# Mutational analysis of a nanobody designed against molybdenum cofactor biosynthesis protein B

The target is molybdenum cofactor biosynthesis protein B from Companilactobacillus: MIDFGIITVSDTRTEVTDKSGQYIQTAMTEAGNNFVKKYIVKDDAQQITDAYNQLLTTSCKLILVNGGTGIARRDVTIDTLEPKFIKVIPGFGEYFRRISVDDIGLKALVSGAAAGITDSDQICYLLPGSTNACKTALEQIILPDLEHLIKEITK

The starting binder is a nanobody, numbered sequentially like the target: QVQLQESGGGSVQAGGSLTLSCAASGYTYIIYWMGWFRQAPGKENEGVAAIYVDTDTTTYADSVKGRFTISRDNAKDTVYLRMNSLKPEDTAIYYCASLILTEGRRTPRVYWGQGTQVTVSS

In silico complex, binder last:
């Protein structure tokens, strides 16, 4: 059991319409984990940073960020948060892209995804905003590896 | 400093063939995949084919399967798209793209070529 937080990055989603954030919360809770807090912020570097900094001060061991990871000018999540990681988890983004091709075709190859370790020794995943992308990441990558990764960062 | 150089575009009659090539150049990098995307007038950019450098695994859009073949030079850093049985619907600007990690960065980025025009007349 671990504590987790969620950041949804979207110019348009609200608490009611945030299907991806709702999915993440439900899937993580059903896996036996403890929801701490969710923020919904705009595609804005300062708002993303503020939400991230709030979660740094919590009991969360896992931060799940969705949205703002594409190639458009307004997609700033990775550029905003990746420089703040003390370590990047290599290979997460490439593996996510490879398995996503089976689902949505070659456009998956240009999808942004990244993962790293925060200054508070938390694991932070940066995911695309679609619910389908979040399902792929949680079900095929994050949840299967979670016990191992938590063990590694607490050594 | 990373550059993708395309060649091989041109005009051909329906049923004909063309081979596109793309070479990546620059200092100190890791290439994860190389591939081709295309954009027809009034349409969105779409993926055509890609090859993963570490496994040589290939993938294709359904619209080109059986007609197009992507391959890579043994020396690396060059990708080819052999296009057979071309149709007017294949008319587009074809862009080489690649996911590359450059020296000094912690995450790779997608790089794009300038594009080469392929025109298939009926």
């Amino acid at each position: 059991m671990i504590d987790f937080g969620i950041i949804t990055v979207s110019d348009t989603r609200t608490e009611v319409t945030d299907k991806s954030g709702q999915y993440i919360q439900t899937a993580m809770t059903e896996a036996g984990n403890n929801f701490v807090k969710k923020y919904i912020v705009k595609d804005d570097a300062q708002q993303i940073t503020d939400a991230y900094n709030q979660l740094l001060t919590t009991s969360c061991k896992l931060i799940l960020v969705n949205g703002g990871t594409g190639i458009a000018r307004r997609d700033v999540t990775i550029d905003t948060l990746e420089p703040k990681f003390i370590k990047v988890i290599p290979g997460f983004g490439e593996y996510f892209r490879r398995i996503s091709v089976d689902d949505i075709g070659l456009k998956a190859l240009v999808s942004g995804a990244a993962a790293g370790i925060t200054d508070s020794d938390q694991i932070c995943y940066l995911l695309p905003g679609s619910t389908n992308a979040c399902k792929t990441a949680l079900e095929q990558i994050i949840l299967p590896d979670l016990e191992h990764l938590i063990k590694e960062i607490t050594k | 400093q990373v550059q993708l150089q395309e060649s091989g575009g041109g005009s051909v009659q329906a049923g004909g063939s063309l081979t596109l090539s793309c070479a990546a150049s620059g200092y100190t990098y890791i290439i994860y995949w190389m591939g081709w995307f295309r954009q027809a007038p009034g349409k969105e950019n779409e993926g055509v084919a890609a090859i993963y450098v570490d496994t040589d695994t290939t993938t294709y859009a359904d619209s080109v399967k059986g007609r197009f073949t992507i391959s890579r030079d043994n020396a690396k850093d060059t990708v080819y798209l052999r296009m057979n049985s071309l149709k007017p619907e294949d008319t587009a600007i074809y862009y080489c793209a690649s996911l590359i990690l450059t020296e000094g960065r912690r995450t790779p980025r997608v790089y794009w070529g300038q594009g080469t025009q392929v025109t298939v007349s009926s």

All structures and binding effects here are model predictions, which experiments might not bear out.

(1) Thr55Asp alters a CDR2 residue that has no stable contact with the target. When it is introduced, the predicted complex is tighter, and this candidate becomes the parent sequence. Asp55 forms a salt bridge with the target's helical Arg98, and the binder's Thr57 gains a hydrogen bond to the same arginine. Charge complementarity is the likely reason.

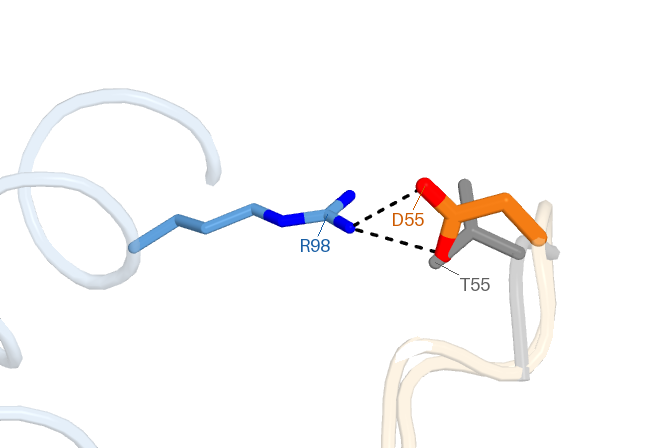
Thr55Asp beside Arg98, with the old side chain gray, the new one orange and target residues blue. Throughout, dashed lines are the polar contacts of just the one model drawn; a bond that most other predictions lack is treated as absent in the text.

(2) Trp33Phe/Thr107Lys replaces a CDR1 tryptophan resting on the target's Leu109 and a CDR3 threonine lying against its Glu82 and Val88. The pair probably leaves the binder binding far less tightly, and is discarded. No reliable bound arrangement emerges, and the two effects cannot be separated.

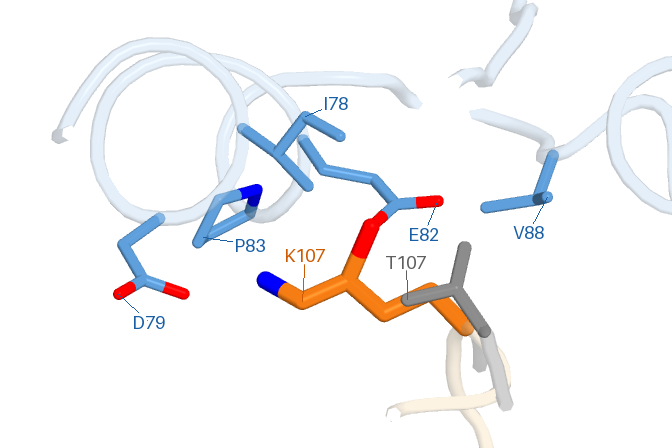
Thr107Lys with target residues Ile78, Asp79, Glu82, Pro83 and Val88.

(3) Tyr52Lys/Asp55Pro changes two CDR2 residues: Tyr52 contacts the target's Arg98 and Leu109, and Asp55 pairs with Arg98. In prediction, this mutant looks like a large step backward, and is rejected. Its placement is uncertain, but removing an acid and adding a positive charge near Arg98 is plausibly unfavorable.

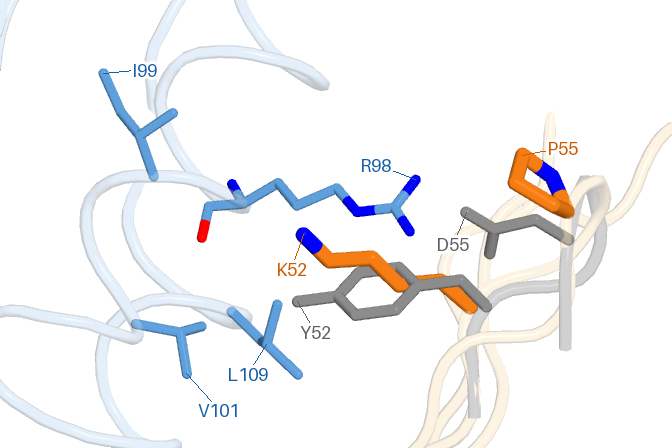
Tyr52Lys/Asp55Pro laid onto the parent's pose, near target Arg98, Ile99, Val101 and Leu109.

(4) Trp33Val shrinks the side chain resting on the target's Leu109. The variant's computed affinity decreases sharply, so Trp33 stays. Valine still touches Leu109, and the binder's Val110 newly meets the target's Ile71, but a small aliphatic group presumably cannot replace the indole's broad surface.

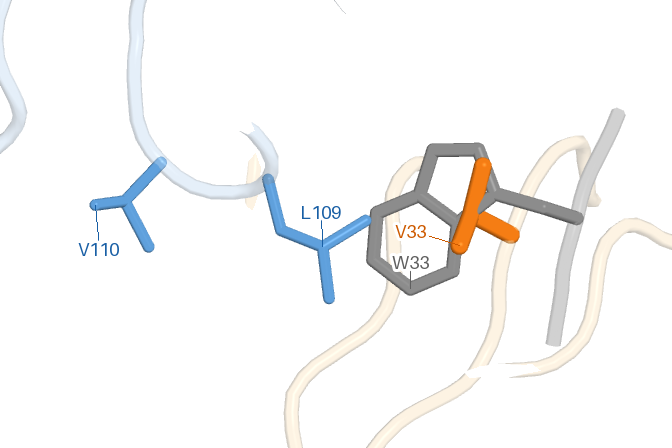
Trp33Val with target Leu109 and Val110.

(5) Leu99Val/Pro108Val alters CDR3 residues that contact the target's Arg97 and Glu94, respectively. Predicted binding deteriorates relative to the parent sequence, which is kept. Both valines only graze Glu94 and Arg97, with Val99 also brushing Leu109. Looser packing may be responsible, at either position or both.

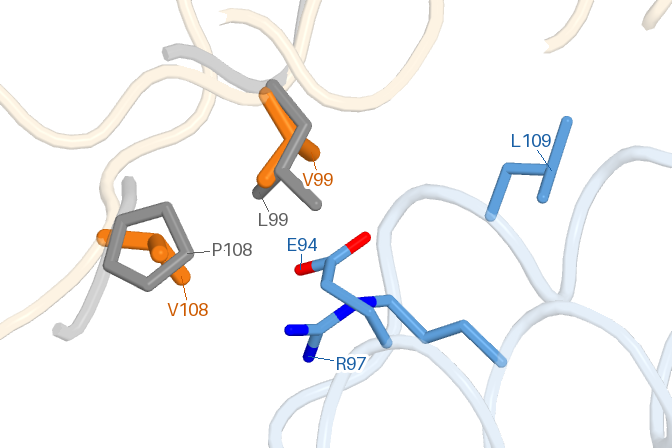
Leu99Val/Pro108Val with target Glu94, Arg97 and Leu109.

(6) Leu99Asp puts an acid in place of the leucine lying against the target's Arg97. With this mutation, the modelled complex is about as tight as before, and the parent sequence stands. Asp99 forms a salt bridge with Arg97, which perhaps only repays the lost packing and the cost of desolvating a charge.

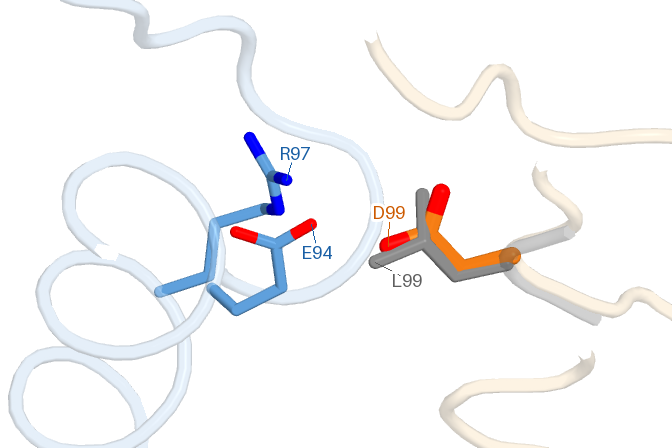
Leu99Asp with target Glu94 and Arg97.

(7) Arg106Trp replaces a CDR3 arginine that hydrogen-bonds to the target backbone at Glu82 and Phe85, forms a salt bridge with Glu82 and touches Val88. The binder is expected to bind much less tightly, and the mutation is dropped. Tryptophan lies against the target's strand residues Ile86 and Val88 but makes none of the polar contacts, and the binder's Thr57 loses its bond to Arg98. Hydrophobic bulk appears a poor substitute for arginine's hydrogen-bond donors.

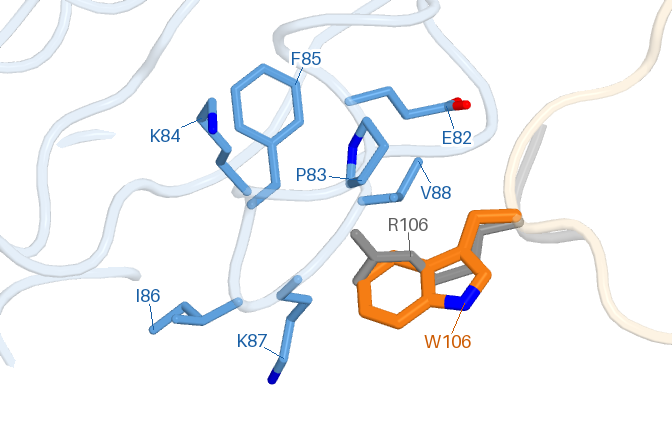
Arg106Trp beside the target segment from Glu82 to Val88.

(8) Asp55Glu lengthens the acid paired with the target's Arg98. The mutant looks like a step backward in the model, so aspartate is retained. Glu55 finds no lasting partner, the binder's Asp54 and Thr57 lose their links to Arg98, and its Tyr52 leaves Leu109. With the charge unchanged, side-chain geometry seems decisive.

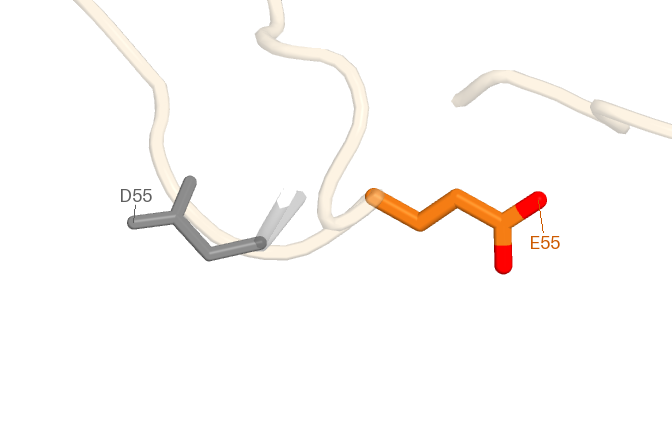
Asp55Glu, with the old binder laid onto the new pose and no target residue close enough to draw.

(9) Tyr32Glu replaces a CDR1 ring that lies against the target's Glu94. The variant's predicted affinity increases, making it the new parent sequence. Glu32 still touches Glu94 and adds a salt bridge to Arg97, while the binder's Trp33 gains a hydrogen bond to the Leu109 backbone. These gains apparently outweigh having the binder's Glu32 and Asp54 near the like-charged Glu94, and losing its Thr57 and Pro108 contacts.

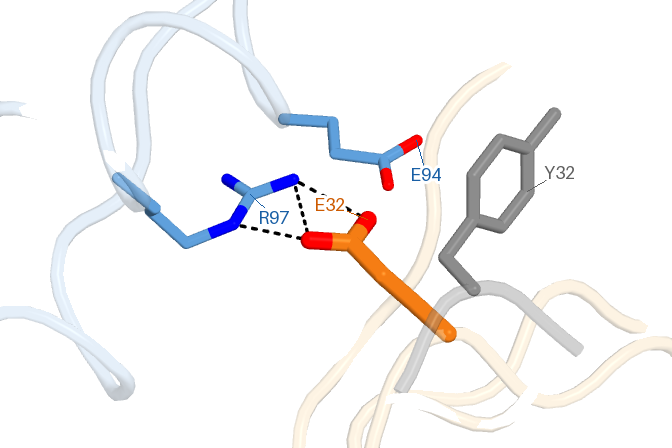
Tyr32Glu with target Glu94 and Arg97.

(10) Tyr52Ile removes the ring spanning the target's Arg98 and Leu109. Computed binding deteriorates against the parent sequence, and the mutation is set aside. Isoleucine contacts only Arg98, and the binder's Val110 and Trp112 both lose the target's Val110. The branched side chain seems unable to span the same surface.

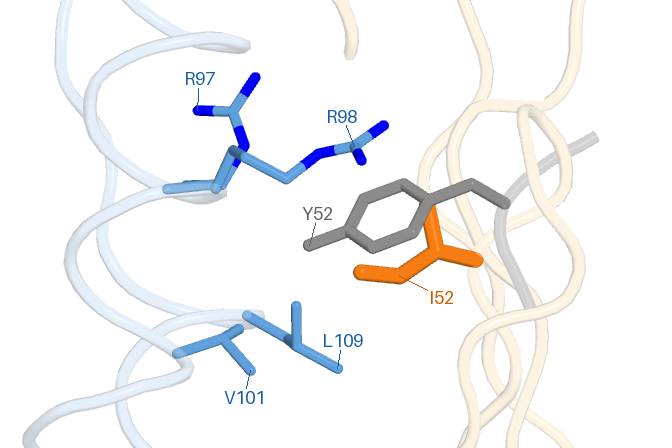
Tyr52Ile with target Arg97, Arg98, Val101 and Leu109.

(11) Tyr52Leu/Asp55Thr replaces that same ring along with the acid bound to the target's Arg98. When both are introduced, the predicted complex is far weaker, and neither is kept. Leu52 scarcely reaches Leu109, Thr55 has no stable partner, and the Val110 residues of the two chains separate. Lost packing and lost charge pairing probably both contribute.

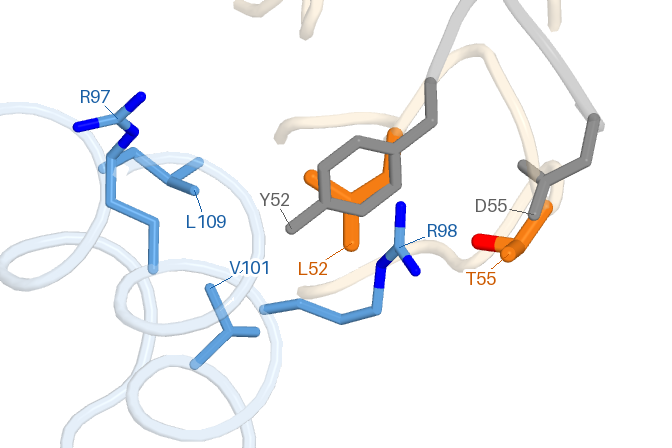
Tyr52Leu/Asp55Thr with target Arg97, Arg98, Val101 and Leu109.

(12) Glu32Asp shortens the acid that touches the target's Glu94 and pairs with Arg97. This probably leaves the binder binding less tightly, so Glu32 remains. Aspartate makes the same contacts, and the binder's Asp54 even loses its proximity to Glu94, so the contacts do not explain the decline.

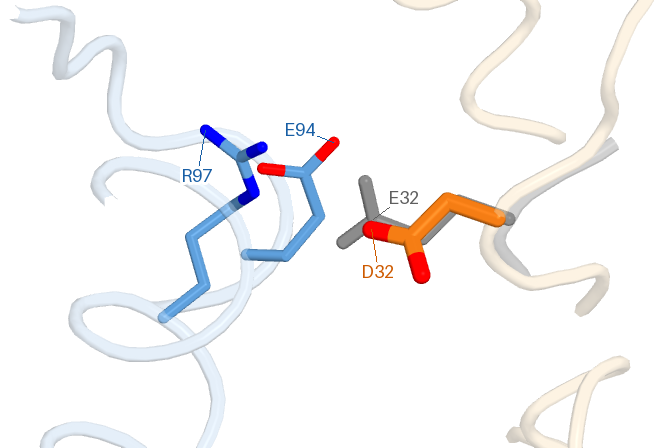
Glu32Asp with target Glu94 and Arg97.

(13) Leu99Tyr places a ring where leucine meets the target's Arg97. In prediction, the mutant looks essentially neutral, and is not adopted. Tyr99 both contacts and hydrogen-bonds to Arg97. That gain may be offset elsewhere, as the binder's Arg106 loses its salt bridge to Glu82 and the two Val110 residues part.

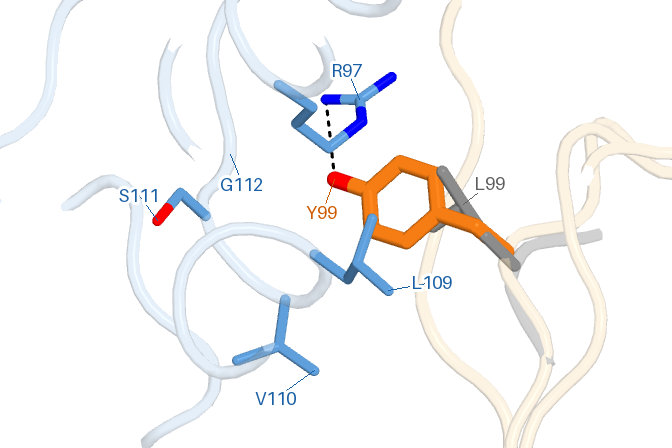
Leu99Tyr with target Arg97 and Leu109 through Gly112.

(14) Tyr52Trp/Leu99Glu enlarges the ring on the target's Arg98 and Leu109 and turns the leucine on Arg97 into an acid. The variant's expected affinity falls steeply, and it is rejected. The model cannot place it with confidence. Crowding by tryptophan is conceivable, but neither mutation is tested alone.

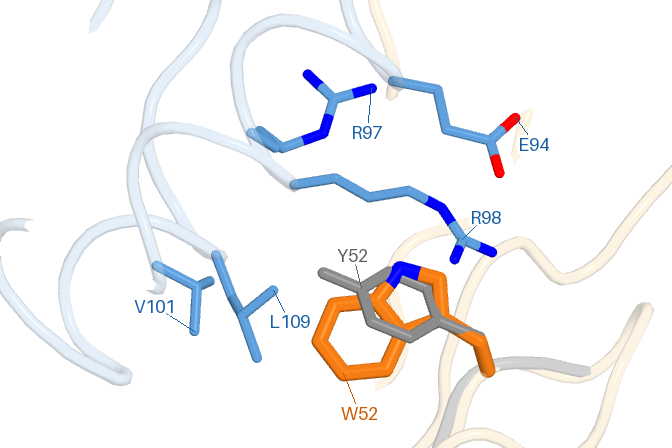
Tyr52Trp laid onto the parent's pose, near target Glu94, Arg97, Arg98, Val101 and Leu109.

(15) Tyr52Phe/Leu99Phe removes the hydroxyl from the ring on the target's Arg98 and Leu109 and replaces the leucine on Arg97. Modelled binding holds steady, and the parent sequence is unchanged. Phe52 keeps both contacts and adds Glu94, while Phe99 touches the target's Arg97 and Val110. The two contacts lost in candidate 13 disappear again, possibly cancelling the extra packing.

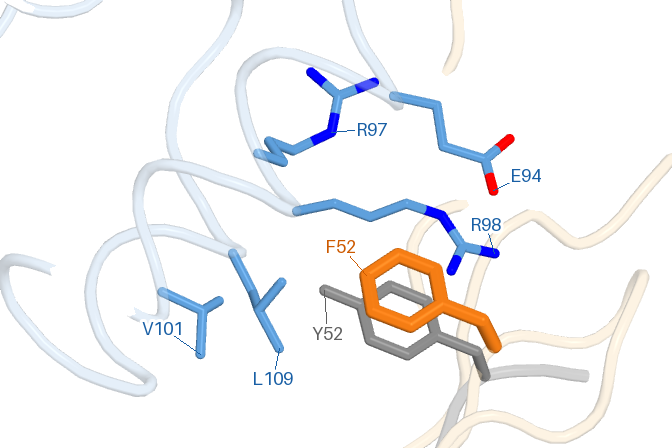
Tyr52Phe with target Glu94, Arg97, Arg98, Val101 and Leu109.

(16) Tyr52Phe/Leu99Arg alters the same residues, the tyrosine on the target's Arg98 and Leu109 and the leucine on Arg97. With this pair, the predicted complex is tighter, and the candidate becomes the parent sequence. Phe52 makes the same contacts as in candidate 15, and the same two contacts are lost elsewhere. Arg99 lies against the like-charged Arg97, yet hydrogen-bonds to the target backbone at Leu109, Val110 and Ser111. Since only position 99 distinguishes the two candidates, these bonds probably account for the gain.

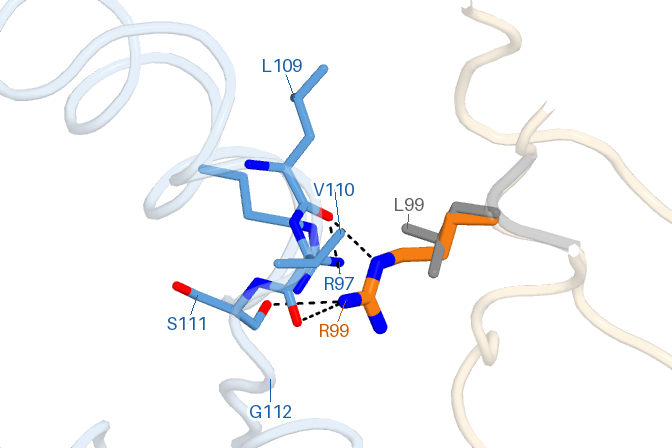
Leu99Arg with target Arg97 and Leu109 through Gly112.

(17) Thr107Tyr replaces a CDR3 threonine that now touches the target's Glu82 and hydrogen-bonds to it through both backbone and side chain. The binder is expected to bind about as tightly as before, so threonine stays. Tyr107 lies against Ile78 and Glu82 without those bonds. The binder's Arg106 regains its salt bridge to Glu82, while its Arg105 and Arg109 lose theirs to Asp79 and Glu82, respectively. The exchanges appear to balance.

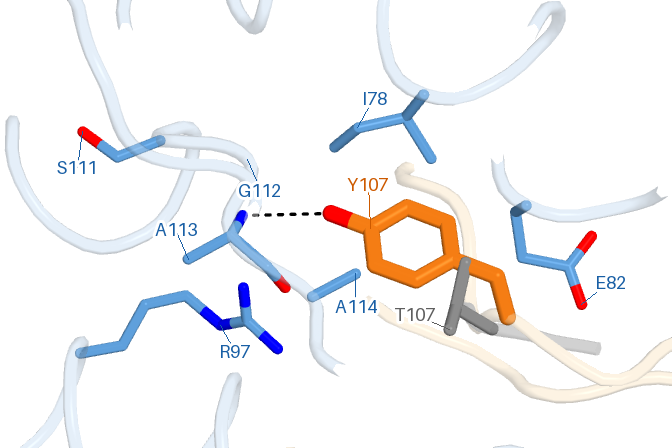
Thr107Tyr with target Ile78, Glu82, Arg97 and Ser111 through Ala114.

The best design overall is candidate 16, carrying Tyr32Glu/Tyr52Phe/Thr55Asp/Leu99Arg. Its interface is modelled with confidence, and it is predicted to bind far better than the starting nanobody.

Its sequence is: QVQLQESGGGSVQAGGSLTLSCAASGYTYIIEWMGWFRQAPGKENEGVAAIFVDDDTTTYADSVKGRFTISRDNAKDTVYLRMNSLKPEDTAIYYCASRILTEGRRTPRVYWGQGTQVTVSS

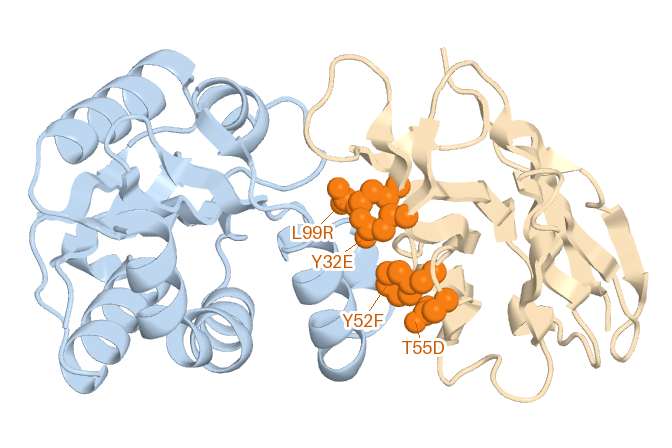
The final complex, with the target pale blue, the binder pale orange and side chains that differ from the start as orange spheres.

Against this target, the predictions favor acids of the right length facing its helical arginines: glutamate at binder position 32 for Arg97, and aspartate at 55 for Arg98. They favor aromatic cover of the target's Leu109, from tryptophan at 33 and tyrosine or phenylalanine at 52, while framework Phe37 and Trp112 rest on the target's Val110. They also favor arginines that reach the target backbone, from position 99 to Leu109 through Ser111 and from 106 to Glu82 and Phe85. The binder's Arg105, Thr107 and Arg109 complete the contact with the acidic Asp79 and Glu82, although 107 tolerates tyrosine.

The predictions disfavor valine at 33, aliphatic residues at 52, tryptophan at 106, and swapping aspartate and glutamate at 32 or 55. An added salt bridge or ring at 99 brings no evident gain, and a nearby like charge appears acceptable where the side chain makes good polar contacts of its own.